User: I have a target, an ATP-binding cassette domain-containing protein from Thermoleophilia, and a 63-residue minibinder to improve against it.
Target sequence: MLRGVDLALRDGEVTALLGPSGSGKSSMLRLLNRLADPDSGRVAFRGEDVRSLDPLALRRRAALVPQLPAPLPGTVRENLLFGPRLAGRGEPEVVRCLARAGLGDEYEHRDAAALSVGEQQRVMLARALALSPEVLLLDEPTSALDEETRDGIERTLRELGLPMVLVTHDRGQATRLAGRVIELSEGRVAG
Starting binder sequence: QSEAEQILEQQFEQMLLFFLQLLLFAGKNEETIKELKKKFKKYKKEFKKKMKKIKKKEKKKKQ

Predicted structure:
């Protein structure tokens, strides 16, 4: 349960949900359910009217970055355009989304499944950015990566300037990235 | 269950979360929801085919 959790949705504000290893899927499902259920609660912003920030209004503007990369078959470009094309919107600037995720334009036509795990995770981040999100939901985004690749992705995340909810078991990562760390016990705020 | 099976299951679970996120993105747009369900059924079918191949291969190794 994530009731009583303040989600900071201001530019550059990162809230970490620190839980046991392997709890990320359950916590992310609960977070997505909270955003999907109009009666489940509210997202609180420090210094803003909580009632004006209804979680239902935000569900269309949240994007998920998964723990394990799960690229769709096809190119990086096809992966990024999948969501926006289903919504009938204009195409996002794919090269810009890649650049924000730390990838050069040479990746656009690469087969997403043939990339390294670190590159695939950057593609997942770029795919999330292609939805033009107002908040990123990060599900243990670097747990499958070596330390150097993790550090690079953490720098990329810091530079985005987007509000984020980070689910992680790594207290160091939570402290490095988040301005607020909330410890979970079975999806509840501890203490 | 083998390492290959565990990895494939974890990838399918991440794809499920991605489709759930897109379903939330679609809101009440019935045409988008219908297309998402159709595409997810296709991916689920392909997942089942891949899992069958892995389980068949693991059975041969036990012999």
């Amino acid at each position: 349960m994530l009731r009583g959790v303040d989600l900071a949705l201001r530019d550059g504000e990162v809230t970490a949900l620190l839980g046991p290893s392997g709890s990320g899927k359950s916590s992310m499902l609960r977070l997505l359910n909270r955003l999907a259920d109009p009666d489940s609660g509210r997202v609180a912003f420090r210094g803003e009217d909580v009632r004006s920030l209804d979680p239902l209004a935000l569900r269309r503007r949240a994007a998920l970055v998964p723990q394990l990369p799960a690229p769709l078959p096809g190119t990086v470009r096809e992966n990024l355009l999948f969501g926006p094309r289903l919504a009938g919107r204009g195409e996002p600037e794919v090269v810009r989304c890649l650049a924000r995720a730390g990838l050069g334009d040479e990746y656009e036509h690469r087969d997403a499944a043939a990339l390294s795990v670190g590159e695939q995770q950057r593609v997942m981040l770029a795919r999330a950015l292609a939805l033009s999100p107002e908040v990123l939901l990060l599900d243990e985004p670097t747990s499958a990566l070596d330390e150097e690749t993790r550090d690079g992705i953490e720098r990329t995340l810091r530079e985005l300037g987007l509000p984020m909810v980070l689910v992680t078991h790594d207290r160091g990562q939570a402290t490095r990235l988040a301005g607020r760390v909330i410890e979970l016990s079975e999806g509840r705020v501890a203490g | 269950q083998s390492e290959a099976e565990q990895i494939l299951e974890q990838q399918f679970e991440q794809m499920l979360l991605f489709f759930l996120q897109l379903l939330l993105f679609a809101g009440k747009n019935e045409e988008t929801i219908k297309e998402l369900k159709k595409k997810f059924k296709k991916y689920k079918k392909e997942f089942k085919k891949k899992m069958k191949k892995i389980k068949k291969k693991e059975k041969k190794k036990k012999q």
Where does the binder sit?

Advisor: On a largely greasy patch. Binder helix 1 runs past target L29, L64, L68, L72, F82 and L131, with charged K25, R60 and R127 among them. Helix 2 covers L86, F82 and P73. No assay stands behind this: the structures and every effect on binding are computed by a model. Each mutation is tried on the best design so far, the parent sequence.

User: Start in helix 1 with F19Y. What does F19 do?

Advisor: F19 packs against target F82. The mutation is predicted to be deleterious, so the parent sequence stays. The model gives no dependable position for Y19, but the likely problem is the added hydroxyl, which puts a polar group where a purely greasy ring had been.

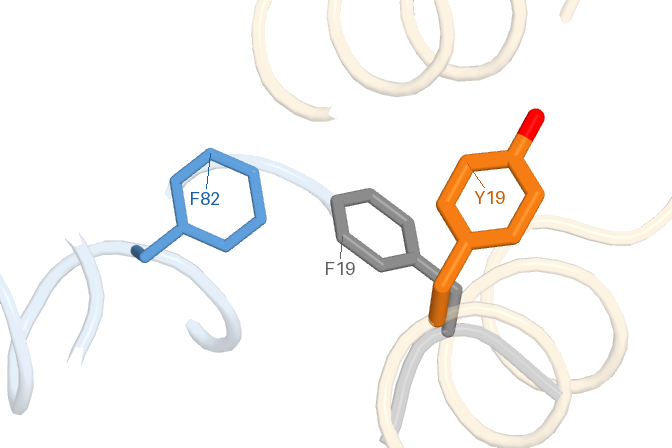
F19Y beside target F82, with the old side chain in gray, the new one in orange and the target in blue. Dashes in these pictures mark polar contacts in a single prediction; the text counts only contacts that most of the models share.

User: Next, a double design: M15G with Q21M.

Advisor: M15 covers target A70 and L72, while Q21 lies against A63 and L64. Together the changes are computed to be strongly unfavorable, and the parent sequence is kept. Neither new residue is placed reliably. Glycine has no side chain to cover A70 and L72, which probably hurts, but the pair can't be split into separate effects.

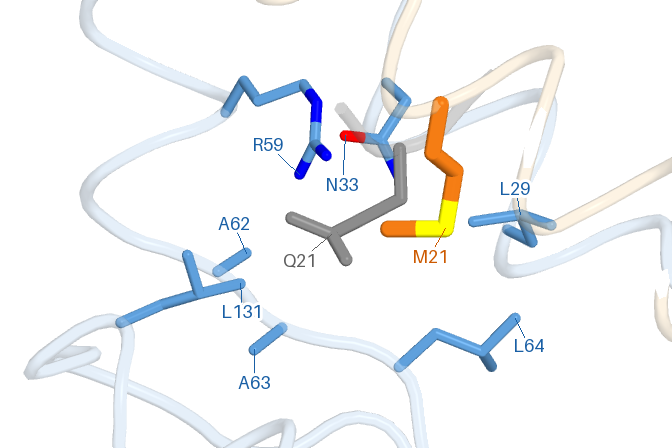
Q21M among target residues L29, R59, A62, A63, L64 and L131.

User: What about F19M and L20E together?

Advisor: F19 still packs on F82 here, and L20 only grazes L29 and L32. This design is expected to be a much weaker binder, and it is dropped. The new contacts are uncertain. A negative charge facing two leucines is a plausible cause, though F19M may share the blame.

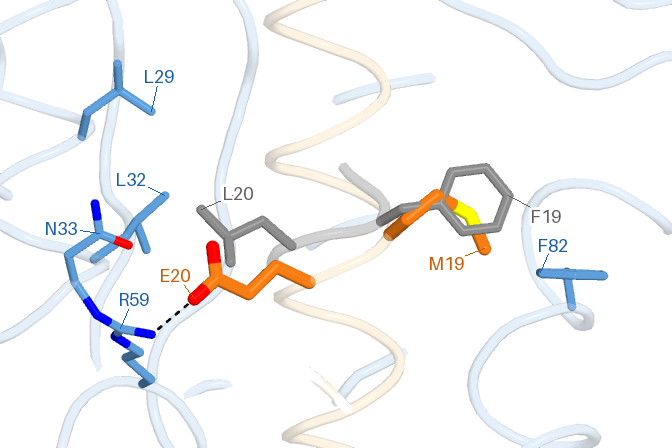
F19M and L20E near target residues L29, L32, R59 and F82.

User: Now M15 alone, as M15D.

Advisor: The methionine's contacts are again A70 and L72. Computed binding goes down sharply, and the parent sequence is unchanged. D15 has no trustworthy placement, but a short, charged side chain is a poor substitute for a greasy one beside alanine and leucine, which probably explains the loss.

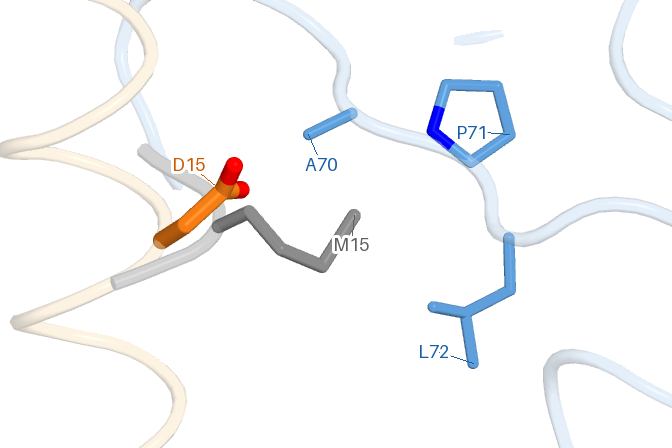
M15D beside target residues A70, P71 and L72.

User: Try one mutation in each helix: Q14Y and T32A.

Advisor: Q14 touches P66 and L68. T32, at the start of helix 2, hydrogen-bonds to the backbone of L86. The pair is predicted to be beneficial, and this design becomes the parent sequence. Y14 now reaches K25, P66, Q67, L68 and D139, with hydrogen bonds to Q67 and D139, while A32 gives up its hydrogen bond and packs on L86. Tyrosine's mix of ring and hydroxyl fits such mixed surroundings, so Y14 may well drive the gain, but T32A isn't tested apart from it.

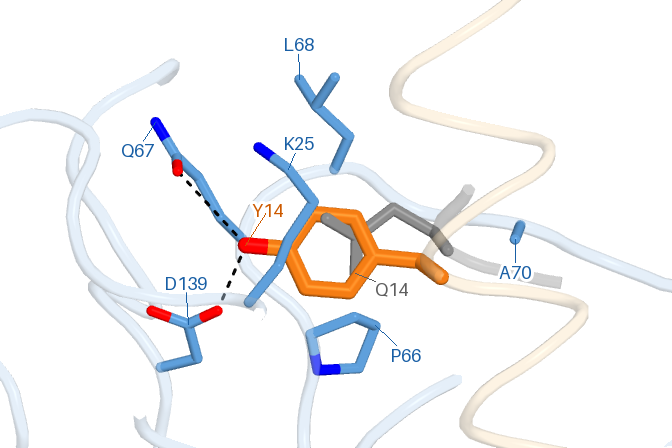
Q14Y among target residues K25, P66, Q67, L68 and D139.

User: From there, F19M with A32M?

Advisor: In this parent sequence F19 packs on both L72 and F82, and A32 on L86. The combination is predicted to be harmful, so neither mutation is carried forward. M32 does gain A87, but M19 keeps only a faint touch on L72, and the F25 backbone loses its hydrogen bond to R89. The weakened contact at position 19 probably matters, though the two changes are not separated.

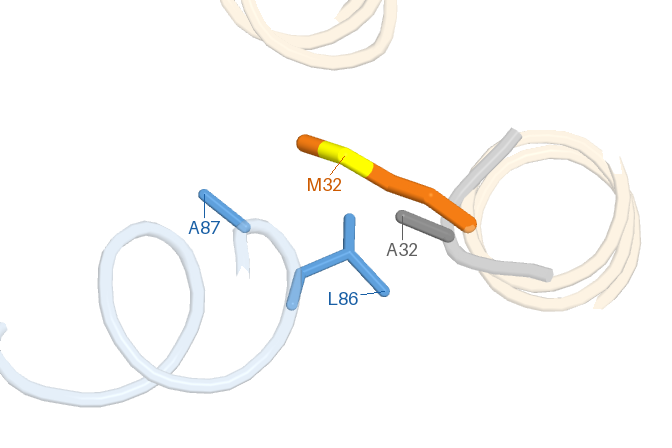
A32M beside target residues L86 and A87.

User: And F18Q with L24Y?

Advisor: F18 sits against L72, F82 and R127; L24 lies on R59. The design is computed to be highly unfavorable and is set aside. The model can't settle where either new side chain goes. Q18 lacks the aromatic ring that covered L72 and F82, a likely cost, but L24Y could contribute too.

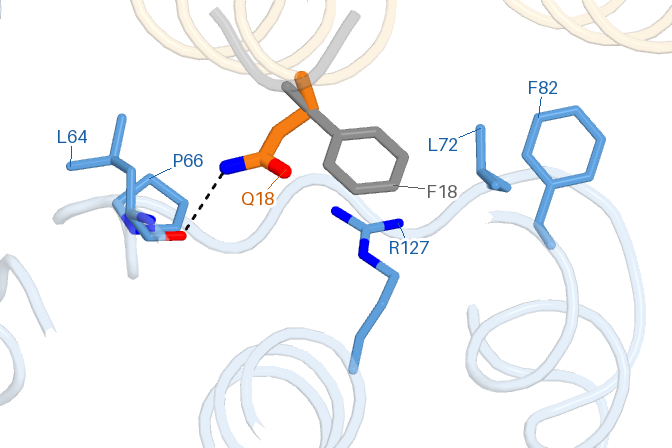
F18Q near target residues L64, P66, L72, F82 and R127.

User: Suppose position 18 stays aromatic but gets bigger: F18W?

Advisor: The starting contacts are the same three, L72, F82 and R127. Even so, it is expected to be a weaker binder, and F18 stays. W18 keeps all three neighbors, so direct contacts don't account for the drop. The F25 backbone does lose its hydrogen bond to R89, and the bulkier ring may disturb the fit.

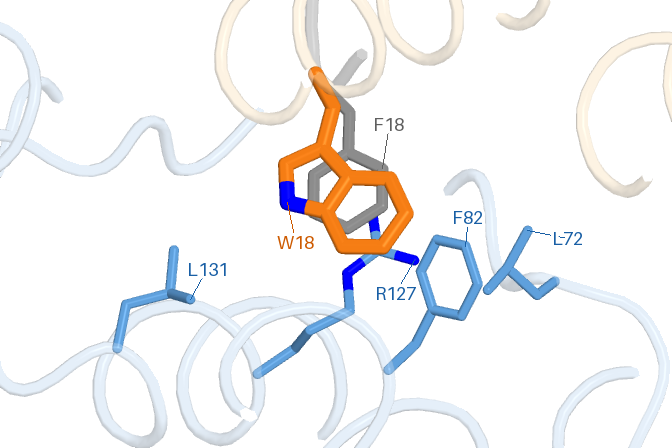
F18W beside target residues L72, F82, R127 and L131.

User: Over to helix 2, then: K39M.

Advisor: K39 lays its chain along F82. Computed binding goes up with this mutation, which joins the parent sequence. M39 touches L72 and P73 as well as F82. Elsewhere, L22 picks up L86 and K42 picks up P73, while F18 lets go of F82. An uncharged, greasy side chain probably suits this leucine, proline and phenylalanine better than a lysine does.

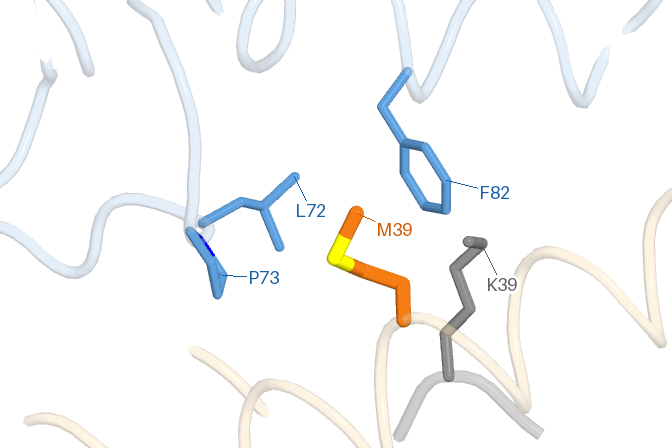
K39M against target residues L72, P73 and F82.

User: Now L17E with F18Y. One of those puts a charge where a leucine was.

Advisor: It does: L17 packs on L29 and L64, while F18 now rests on L72 and R127. The pair is predicted to be helpful, and both mutations enter the parent sequence. E17 keeps L29 but loses L64, and Y18 holds the same two neighbors as F18. Further off, Q21 gains a hydrogen bond to the backbone of R59, L24 reaches L56, and Y43 reaches P73. Those additions may help, but the contacts at 17 and 18 don't explain the gain, nor is it clear which mutation matters.

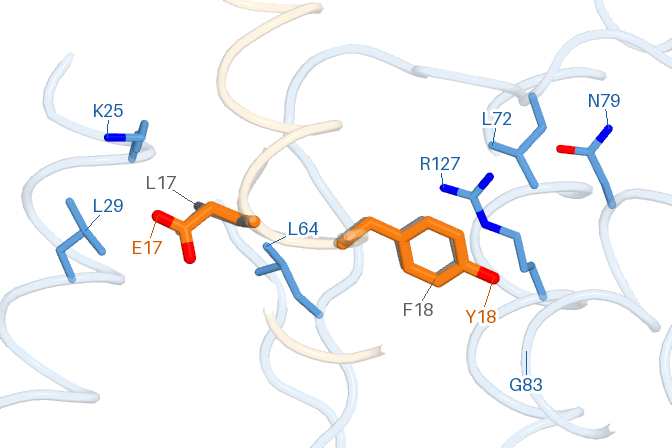
L17E and F18Y among target residues K25, L29, L64, L72 and R127.

User: What does F25L do near the end of helix 1?

Advisor: F25 packs on R60, A87 and L131. The swap is predicted to be neutral, so the parent sequence stays as it is. L25 meets the same three residues, which suggests that a greasy side chain is enough here and a ring isn't essential.

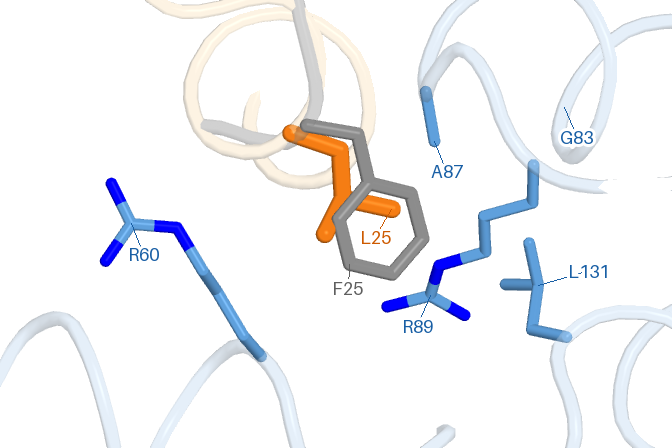
F25L beside target residues R60, A87, R89 and L131.

User: Two tyrosines at once: Y14M and Y18D.

Advisor: Y14 covers K25, P66, Q67, L68 and D139 and hydrogen-bonds to D139; Y18 packs on L72 and R127. Losing both is computed to be severely unfavorable, and the design is rejected. The replacements have no reliable pose. Methionine can't replace the tyrosine's hydroxyl, and aspartate offers little to cover L72; either could be responsible.

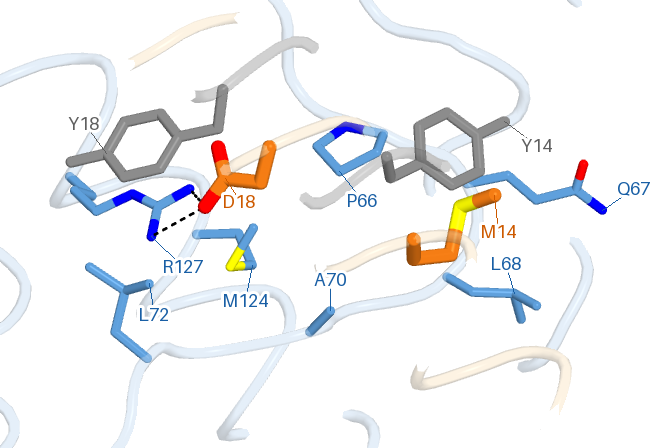
Y14M and Y18D near target residues P66, Q67, L68, L72 and R127.

User: Would a positive charge facing D139 do instead? Take Y14K, together with Q21F.

Advisor: Y14 has the contacts just described, and Q21 hydrogen-bonds to the backbone of R59 and A62. The design is expected to be a far weaker binder, and the parent sequence holds. K14 does form a salt bridge with D139, but of its packing only P66 remains. F21 packs on A62, A63 and L131 at the expense of both hydrogen bonds. One charge pair seemingly doesn't repay all that, though the shares of the two mutations are unknown.

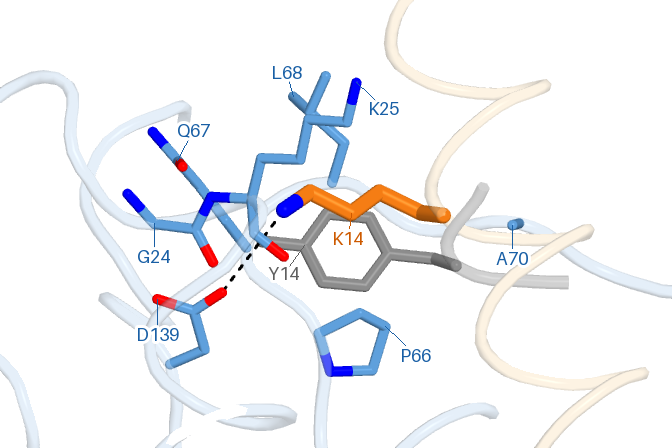
Y14K among target residues K25, P66, Q67, L68 and D139.

User: Back to position 18, with Y18W.

Advisor: Y18 touches L72 and R127. This mutation is predicted to be deleterious, and Y18 remains. W18 adds F82 to those two, and L22 gains G83, yet Y43 loses P73. As with F18W, more bulk brings no predicted benefit, perhaps because it upsets packing nearby.

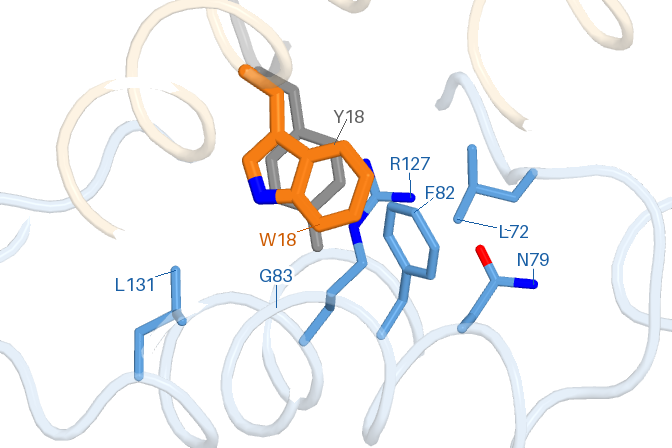
Y18W beside target residues L72, F82, G83 and R127.

User: And F19L?

Advisor: F19 packs on L72. The change is predicted to be harmless but no improvement, so it isn't adopted. L19 only brushes L72 and F82. E17 gains contacts with S27 and M28, while Y14 loses its packing on D139 and M15 loses A70 and P71. Those gains and losses may roughly cancel.

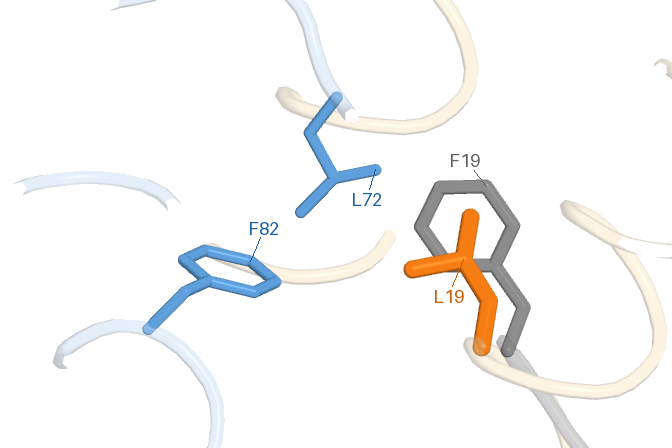
F19L beside target residues L72 and F82.

User: Last one: F25L again, now with Y43H.

Advisor: F25 packs on R60, A87 and L131, and Y43 on P73. The pair is predicted to be harmful, and the parent sequence stands. L25 keeps R60 and L131, while H43 barely meets P71 and P73. Since F25L alone is neutral on this same parent, suspicion falls on Y43H: histidine is smaller and more polar than tyrosine, so it may cover the proline less well.

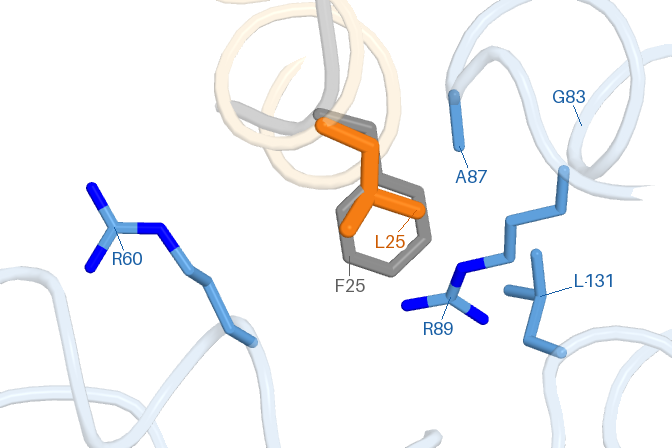
F25L near target residues R60, A87, R89 and L131.

User: So which design comes out on top?

Advisor: The one carrying Q14Y, L17E, F18Y, T32A and K39M, which is expected to be a much stronger binder than the starting sequence.
Final binder sequence: QSEAEQILEQQFEYMLEYFLQLLLFAGKNEEAIKELKKMFKKYKKEFKKKMKKIKKKEKKKKQ

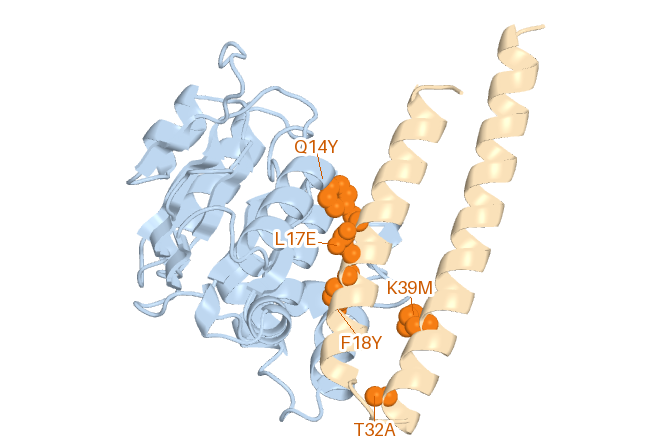
The whole final complex, with the target in pale blue, the binder in pale orange and the side chains that differ from the start as orange spheres.

User: What does this target want from a binder?

Advisor: The predictions favor a greasy helix 1 with a few well-placed polar groups. Position 15 needs a side chain that covers A70, P71 and L72; aspartate there is computed to be costly. Position 19 wants a greasy residue: leucine matches phenylalanine, tyrosine does not, and methionine appears only in losing pairs. Position 25 accepts phenylalanine or leucine over R60 and L131.

At position 14, tyrosine looks best, combining broad packing with a hydrogen bond to D139, though it is only ever tested alongside other mutations. Position 18 favors a mid-sized aromatic on L72 and R127; tryptophan is predicted to be worse in both parents. Q21 is probably worth keeping for its hydrogen bonds to the backbone of R59 and A62, but that rests on paired mutations.

In helix 2, methionine at 39 suits L72, P73 and F82, L36 covers F82 and L86, and Y43 seems useful on P73. Avoid extra bulk at 18 and a charge at 15, and be wary of one at 20. E17 shows that a charge near the greasy patch can be tolerated, at least next to Y18.